Target, UPF0122 protein GX498_09090 from Eubacteriales: MIEDVVKKTLLFDFYGQLLTDKQRNIVEMYYGHDLSLSEISEQIGISRQGVYDTLKRAEATLEEYEDRLKLVDRFLQQKKILSDITSMLDEIINEGYDDIEDIKNRLKKIKIFIEKLD

Starting nanobody, numbered sequentially along the chain: EVQLVESGGGVVQPGGSLRLSCAASGSISSFILLYWYRQAAGIERELIATISEGGMKGYVDSVKGRFTISRDNSENTMYLQMNSLRAEDTGLYYCAALTFKGGVEVLYWGQGTLVTVSS

A model of the two together, with the target as the first chain:
């Protein structure tokens, strides 16, 4: 439940625009606007089971996109690398250094981390 | 260091409403995910709602339809609107935020705000 909710949130952020208009609309009504299956059924004129089936298919499609594209995983990895770079920069700015060669070596390490973002 | 401070808890009758706030000392736009958790007496904390950087929301079944999570990046504040409150909603409500620091996942927690639903 906890992991599932968090994962679905990220998947919808990255892949929601790749869903069909019908799927995206239903997903947004259910998760974004907090409508019940019955309320969605009334608004769009399909059965409650049809809403549920559309949600299940949309969720499976989002998982399939992540399995192939890994955009969520890549985003999280990029955030992790950026936080490392930020910490290394903070060390140079706030804690000082022994000499200019030490600064150069630290900057070379940061450059390597930046290259990991490719 | 990021600090999260909850407010808005209190005593309310069943069927009533409360709005919780979670103020951050830093920009909330830098967090990957923001959360609300609750803890009833004698029970482990449970996640009840989450909101992503992109604004997509998630809720557990027990609160869906009654609670609404939202964020205001300009005020560095996240909210939980709680409607149709029930006795079982009584507990400490915590906000939490996920980010990376130094390459490691860090989950920041607030101190909690008490919500009591009683007649």
């Amino acid at each position: 439940m906890i992991e599932d909710v968090v994962k679905k949130t990220l998947l919808f952020d990255f892949y929601g625009q790749l869903l069909t208009d019908k799927q995206r609309n239903i997903v947004e009504m259910y998760y974004g606007h907090d409508l019940s299956l019955s309320e969605i059924s009334e608004q769009i004129g399909i059965s409650r089971q049809g809403v549920y089936d559309t949600l299940k298919r949309a969720e499976a499609t989002l998982e399939e996109y992540e399995d192939r594209l890994k955009l969520v995983d890549r985003f999280l990895q990029q955030k992790k690398i950026l936080s490392d770079i930020t910490s290394m920069l903070d060390e140079i700015i706030n804690e000082g250094y022994d000499d200019i060669e030490d600064i150069k070596n630290r900057l070379k390490k940061i450059k390597i981390f930046i290259e990991k973002l490719d | 260091e990021v600090q999260l401070v909850e407010s808005g808890g209190g005593v309310v009758q069943p069927g009533g409403s409360l709005r919780l706030s979670c103020a951050a000392s830093g920009s909330i736009s830098s967090f990957i995910l923001l959360y609300w958790y609750r803890q009833a007496a004698g029970i482990e904390r449970e996640l009840i709602a989450t909101i992503s950087e992109g604004g997509m929301k998630g809720y557990v079944d027990s609160v869906k339809g009654r609670f609404t999570i939202s964020r205001d990046n300009s005020e560095n504040t996240m909210y939980l609107q709680m409607n149709s409150l029930r006795a079982e909603d009584t507990g400490l409500y915590y906000c939490a935020a996920l980010t990376f620091k130094g390459g490691v996942e860090v989950l920041y927690w607030g101190q909690g705000t008490l919500v009591t639903v009683s007649s």

All structures and binding changes described here were computed, not measured.

The first nanobody mutant was Gly54→Tyr + Tyr59→Phe + Phe100→Tyr + Gly103→Asp. Gly54 had grazed target Asp13, Tyr59 lay against target Asp34, Phe100 covered target Leu76, Lys79 and Lys80, and Gly103's backbone hydrogen-bonded to target Ser83 and Asp84. The prediction flagged a possible affinity loss. No reliable pose emerged, but a new carboxylate near target Asp84 could have been repelled.

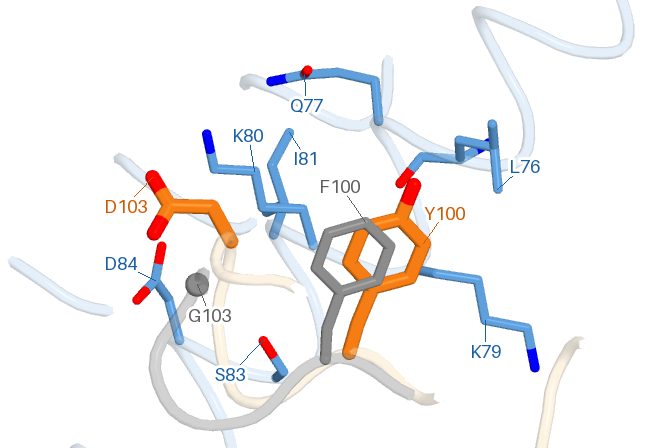
Phe100→Tyr + Gly103→Asp laid onto the parent's pose, with old side chains gray, new ones orange, and target residues including Lys79 and Asp84 blue. Only one of the repeated predictions is pictured each time, with dashes for its possible hydrogen bonds; the description keeps to bonds found in a majority of the models.

Lys57→Val + Tyr59→Trp + Gly102→Thr + Gly103→Tyr replaced a lysine skimming target Thr9, Tyr31 and Gly32, the tyrosine on target Asp34, and both CDR3 glycines bonded to target Ser83, Asp84 and Ser87. These mutations undermined the modelled interaction. The new contacts were uncertain, though side chains may have kept that backbone away from the target helix.

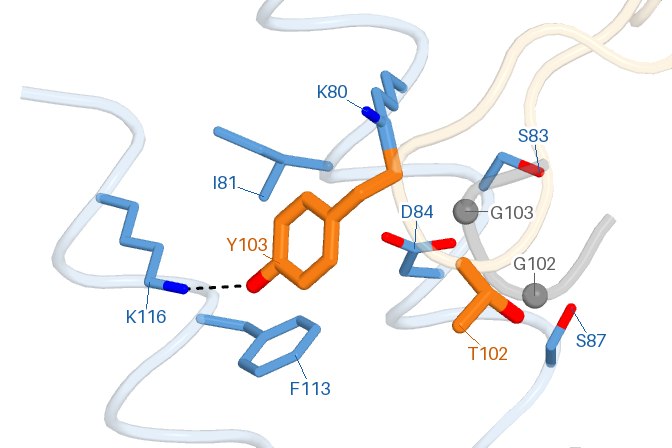
Gly102→Thr + Gly103→Tyr beside target Ser83, Asp84 and Ser87.

Met56→Leu + Lys101→Asn + Gly102→Thr + Gly103→Ser changed the same glycines, a methionine resting on target Thr9 and Phe12, and a lysine brushing target Ser83 and Ser87. With these in place, predicted binding fell, and the pose was unclear. Glycine adopts backbone angles that other residues find costly, so even small replacements might have strained the loop.

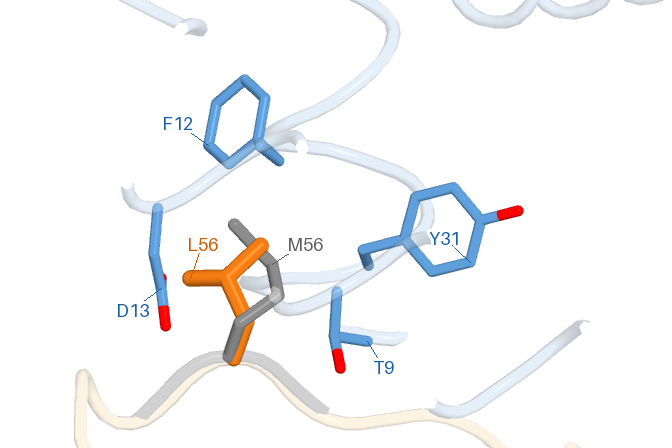
Met56→Leu near target Thr9, Phe12 and Asp13.

Met56→Leu + Phe100→Tyr + Gly102→Tyr + Gly103→Arg again altered the methionine on target Phe12, along with the CDR3 residues contacting the target helix from Leu76 to Ser87. The model pointed to a possible drop in affinity. It offered no dependable structure, but crowding at the former glycines was plausible.

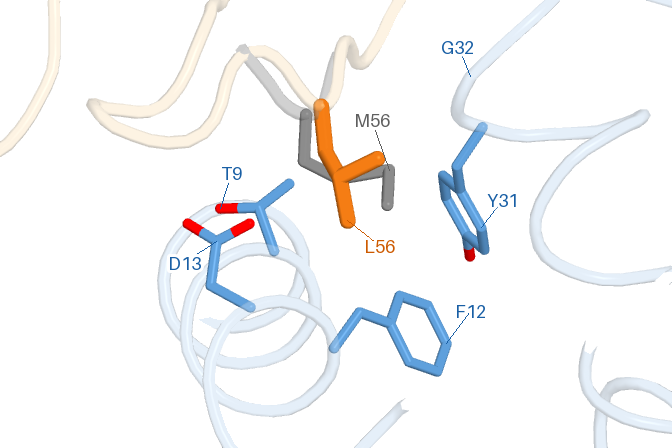
Met56→Leu with target Phe12, Tyr31 and Gly32.

In Ile32→Leu + Ser52→Arg + Gly54→Ala + Gly102→Gln, the isoleucine had leaned on target Leu76 and Lys79, the serine had hydrogen-bonded to target Asp13, and the glycines had met target Asp13 and Ser87. The computed interaction weakened as a result. Arginine can pair with aspartate, but may have been too long for the serine's space; there was no trustworthy pose to check.

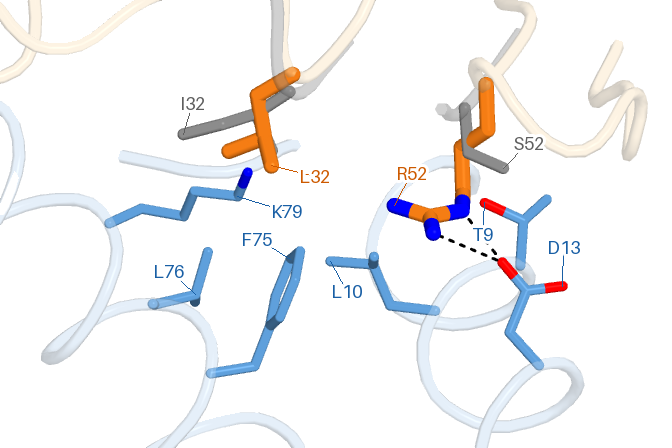
Ser52→Arg + Ile32→Leu among target Asp13, Leu76 and Lys79.

Ile28→Leu + Gly54→Arg changed a CDR1 residue with no steady target contact and the CDR2 glycine at the edge of target Asp13. With this pair, predicted binding rose, and the mutant became the parent sequence. Arg54 packed against target Asp13 and hydrogen-bonded to its backbone, while binder Met56 lost contact with target Thr9. Leu28 still had no stable partner, which made arginine the likelier contributor, although neither mutation was tested alone.

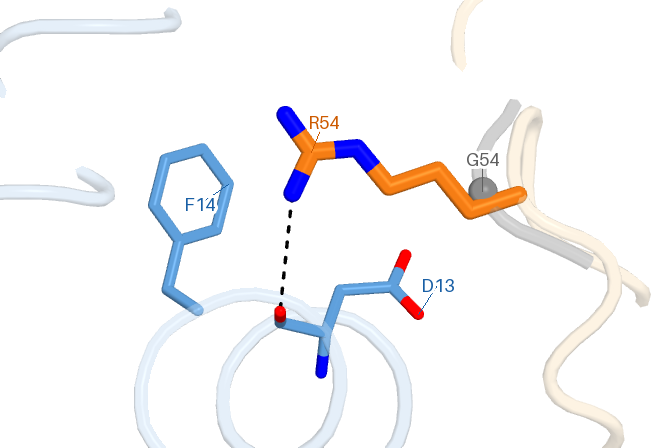
Gly54→Arg next to target Asp13 and Phe14.

Next came Met56→Arg + Tyr59→His + Leu98→Tyr + Gly103→Trp. Met56 had touched target Phe12, Tyr59 now hydrogen-bonded to target Asp34, Leu98 had no lasting contact, and Gly103 held target Ser83 and Asp84. The prediction warned of a large affinity loss. The geometry was unresolved, leaving charge at a packing site and tryptophan's bulk as possible causes.

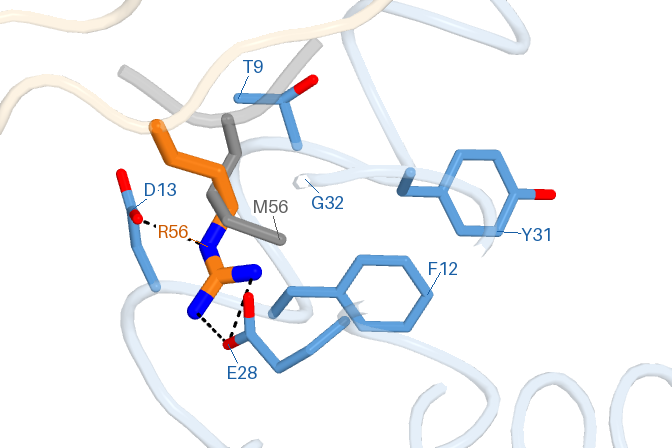
Met56→Arg near target Phe12, Asp13 and Glu28.

Tyr59→His + Phe100→Glu + Gly102→His + Gly103→His replaced the partner of target Asp34, the ring over target Leu76, Lys79 and Lys80, and both hydrogen-bonding glycines. Together they severely undermined the modelled interaction, leaving no convincing pose. Glutamate might seem suited to lysines, but it would probably sacrifice packing against their nonpolar stems.

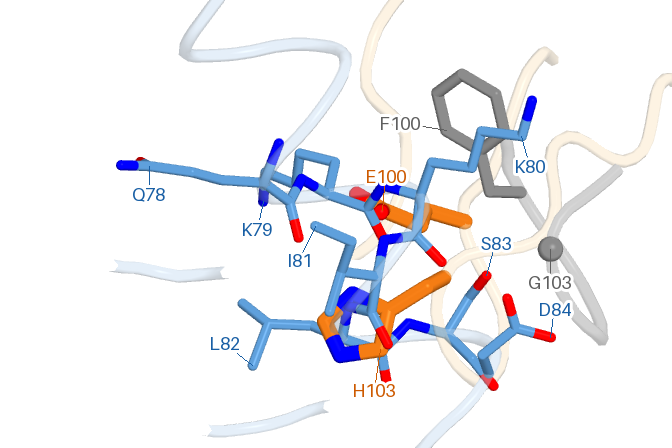
Phe100→Glu + Gly103→His overlaid on the parent's pose, by target Lys79, Lys80 and Asp84.

Ile32→Asn + Gly58→Tyr + Lys101→Gln + Leu107→Thr followed. Ile32 had rested on target Leu76, Gly58 grazed target Val5 and Thr9, Lys101 skimmed target Ser83 and Ser87, and Leu107 lacked a steady partner. With these mutations, predicted binding fell sharply. Contacts could not be assigned, but a polar residue at 32 or a large ring at 58 may have disrupted packing.

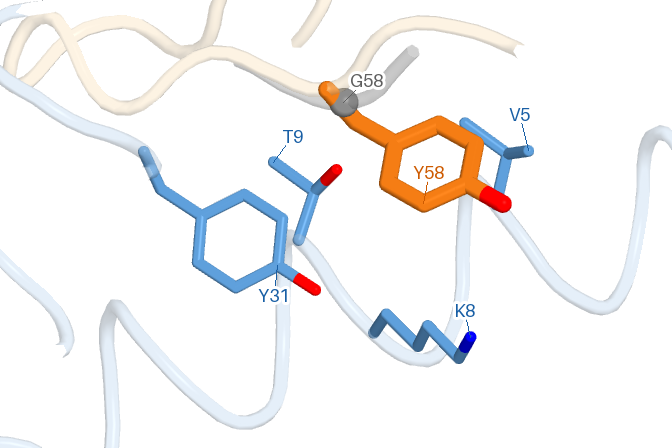
Gly58→Tyr beside target Val5, Lys8 and Thr9.

Leu33→Tyr + Thr50→Trp + Tyr59→Lys + Gly102→Pro changed a leucine against target Val6 and Leu10, a threonine lightly touching target Val5, Val6 and Thr9, and the partners of target Asp34 and Ser87. The model flagged a steep affinity loss and could not place the nanobody reliably. The aromatics may have overfilled the space against the target's first helix, and proline could have distorted CDR3.

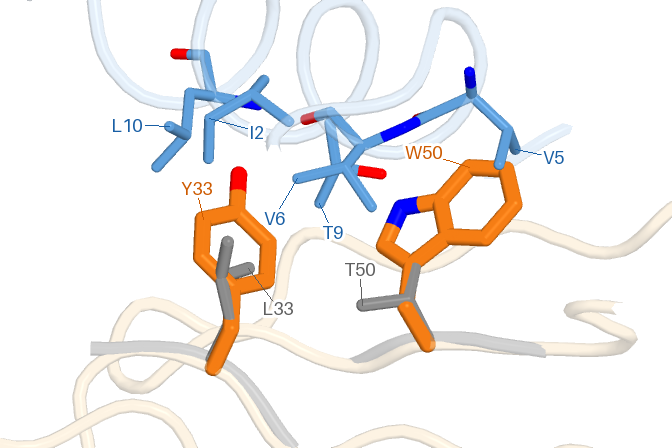
Leu33→Tyr + Thr50→Trp laid onto the parent's pose, facing target Val6, Thr9 and Leu10.

Ile32→Ser + Met56→Trp + Gly102→Arg + Glu105→Gln altered the contacts with target Leu76, Phe12 and Ser87, plus a glutamate with no regular partner. The computed interaction suffered badly, and no clear pose remained. Serine perhaps offered too little nonpolar surface, while tryptophan and arginine demanded too much room.

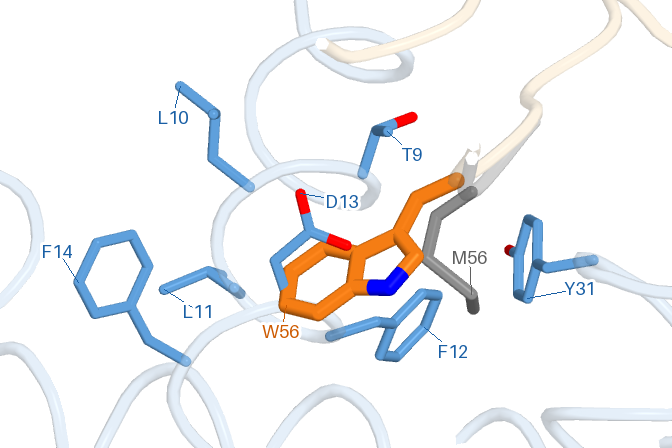
Met56→Trp overlaid on the parent's pose, near target Thr9, Phe12 and Tyr31.

Met56→His + Gly58→Ile + Gly103→Asp + Leu107→His replaced the methionine on target Phe12, the glycines by target Val5 and Asp84, and the unengaged leucine. With these in place, expected binding dropped steeply. The structure was uncertain, but aspartate at 103 again risked repelling target Asp84.

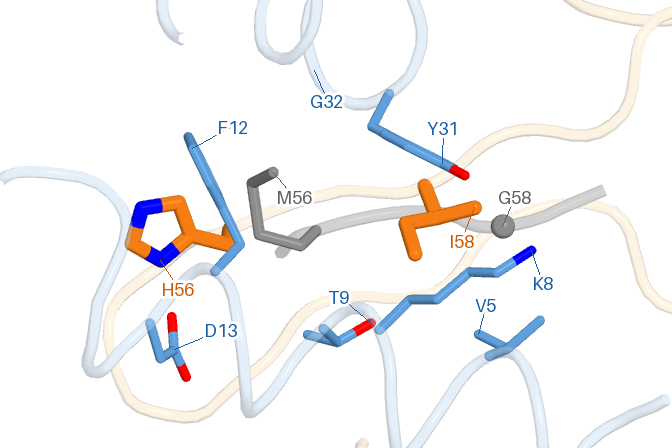
Met56→His + Gly58→Ile alongside target Val5, Thr9 and Phe12.

Ser52→Asn + Met56→Phe + Phe100→Gln + Gly102→Lys changed residues that hydrogen-bonded to target Asp13 and Ser87 or packed against target Phe12, Leu76, Lys79 and Lys80. The prediction signalled a major affinity loss, without a dependable pose. Disturbing CDR2 and CDR3 together may have loosened the hold on both helices.

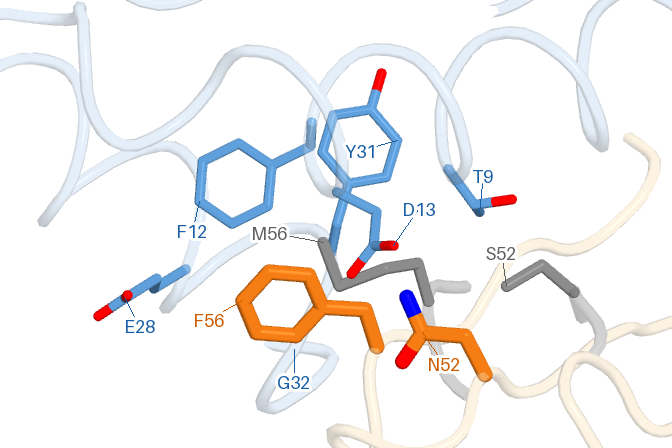
Met56→Phe + Ser52→Asn near target Thr9, Phe12 and Asp13.

Leu33→Ala + Arg54→Gly + Lys101→Glu + Leu107→Lys trimmed the leucine on target Val6 and Leu10, removed the arginine on target Asp13, reversed a charge near target Ser83 and Ser87, and added one where there had been no steady contact. These mutations reinforced the modelled interaction and were carried into the parent sequence.

Lys107 formed a salt bridge with target Glu3, which also gained hydrogen bonds from binder Tyr35 and Tyr37. Ala33 retained target Val6, Gly54's backbone bonded to target Asp13, Glu101 stayed peripheral, and binder Thr50 settled against target Val5. The network around target Glu3 plausibly outweighed the lost packing, though no mutation was isolated.

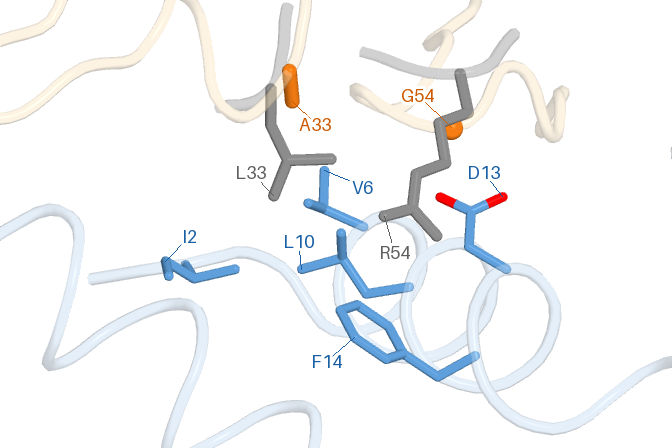
Leu33→Ala + Arg54→Gly with target Val6, Leu10 and Asp13.

In Ala33→Leu + Ser52→Thr + Leu98→Phe + Glu101→Lys, the alanine had touched target Val6, the serine bonded to target Asp13, the leucine now lay on target Ile2, and the glutamate grazed target Ser83 and Ser87. With this set, predicted binding rose, giving a new parent sequence.

Leu33 reached target Leu10 again, and Thr52 kept the hydrogen bond while packing against target Thr9 and Leu10. Phe98 had no stable contact, and Lys101 remained marginal. Elsewhere, binder Ile32, Thr50 and Met56 gained packing on target Lys79, Thr9 and Asp13, respectively, while binder Tyr35 and Gly54 lost their hydrogen bonds and Thr50 left target Val5. Threonine's extra methyl and the restored leucine probably filled the space around target Leu10 better.

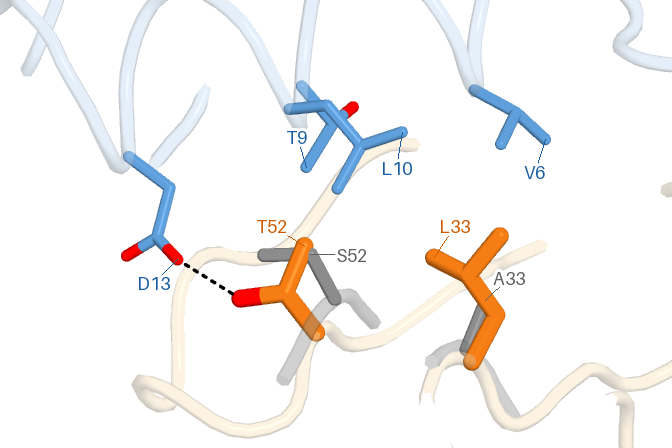
Ser52→Thr + Ala33→Leu against target Val6, Thr9, Leu10 and Asp13.

Thr52→Ser + Glu53→Arg removed that methyl from beside target Thr9 and Leu10 and replaced a glutamate salt-bridged to target Lys79. The model flagged a possible affinity loss. Ser52 kept target Thr9 and Asp13 but lost Leu10, and Arg53 put positive charge close to target Lys79. Both effects may have hurt. Binder Thr50, Met56 and Asp61 also lost contacts, and new ones with target Tyr31 and Asp13 apparently did not compensate.

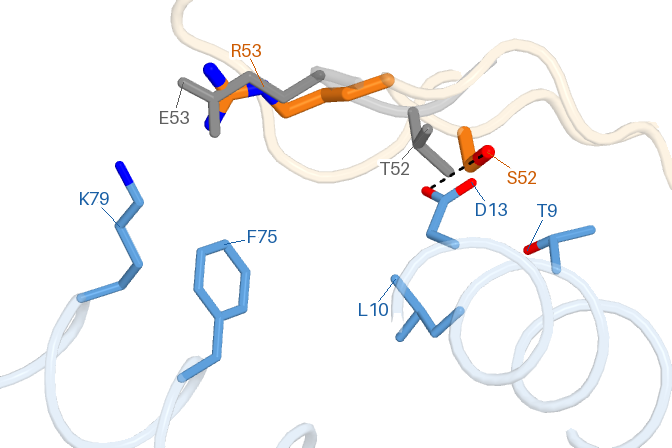
Thr52→Ser + Glu53→Arg near target Leu10, Asp13 and Lys79.

The best design overall was the Ala33→Leu + Ser52→Thr + Leu98→Phe + Glu101→Lys mutant, which differed from the start by Ile28→Leu + Ser52→Thr + Leu98→Phe + Leu107→Lys. Its predicted binding was far better than the starting nanobody's, with moderate confidence in the interface.

Its sequence: EVQLVESGGGVVQPGGSLRLSCAASGSLSSFILLYWYRQAAGIERELIATITEGGMKGYVDSVKGRFTISRDNSENTMYLQMNSLRAEDTGLYYCAAFTFKGGVEVKYWGQGTLVTVSS

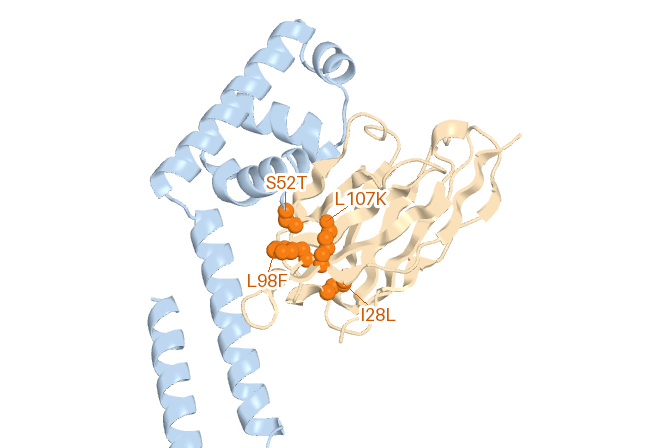
The final complex, with the target pale blue, the binder pale orange, and side chains that differ from the start as orange spheres.

Along the target's first helix, the predictions favored compact packing and matched polar groups: binder Leu33 and Tyr35 on target Val6, Thr52 spanning target Thr9, Leu10 and Asp13, flexible Met56 on target Phe12, and a lysine at 107 toward target Glu3. Along the helix from target Leu76 to Ser87, they favored nonpolar binder Ile32 and Phe100, an acid at 53 opposite target Lys79, and glycines at 102 and 103 making backbone hydrogen bonds. Binder Tyr59, Asp61, Lys64 and Gly65 held the patch around target Tyr30 and Asp34. The contacts did not explain any benefit from binder Leu28 or Phe98.

The predictions disfavored mutants with bulky aromatics at binder positions 33 and 50, positive charge at 53, or replacements for Met56, Tyr59, Phe100 or those CDR3 glycines. Those mutations always came with others, so the warning is firmer for the combinations than for any single position.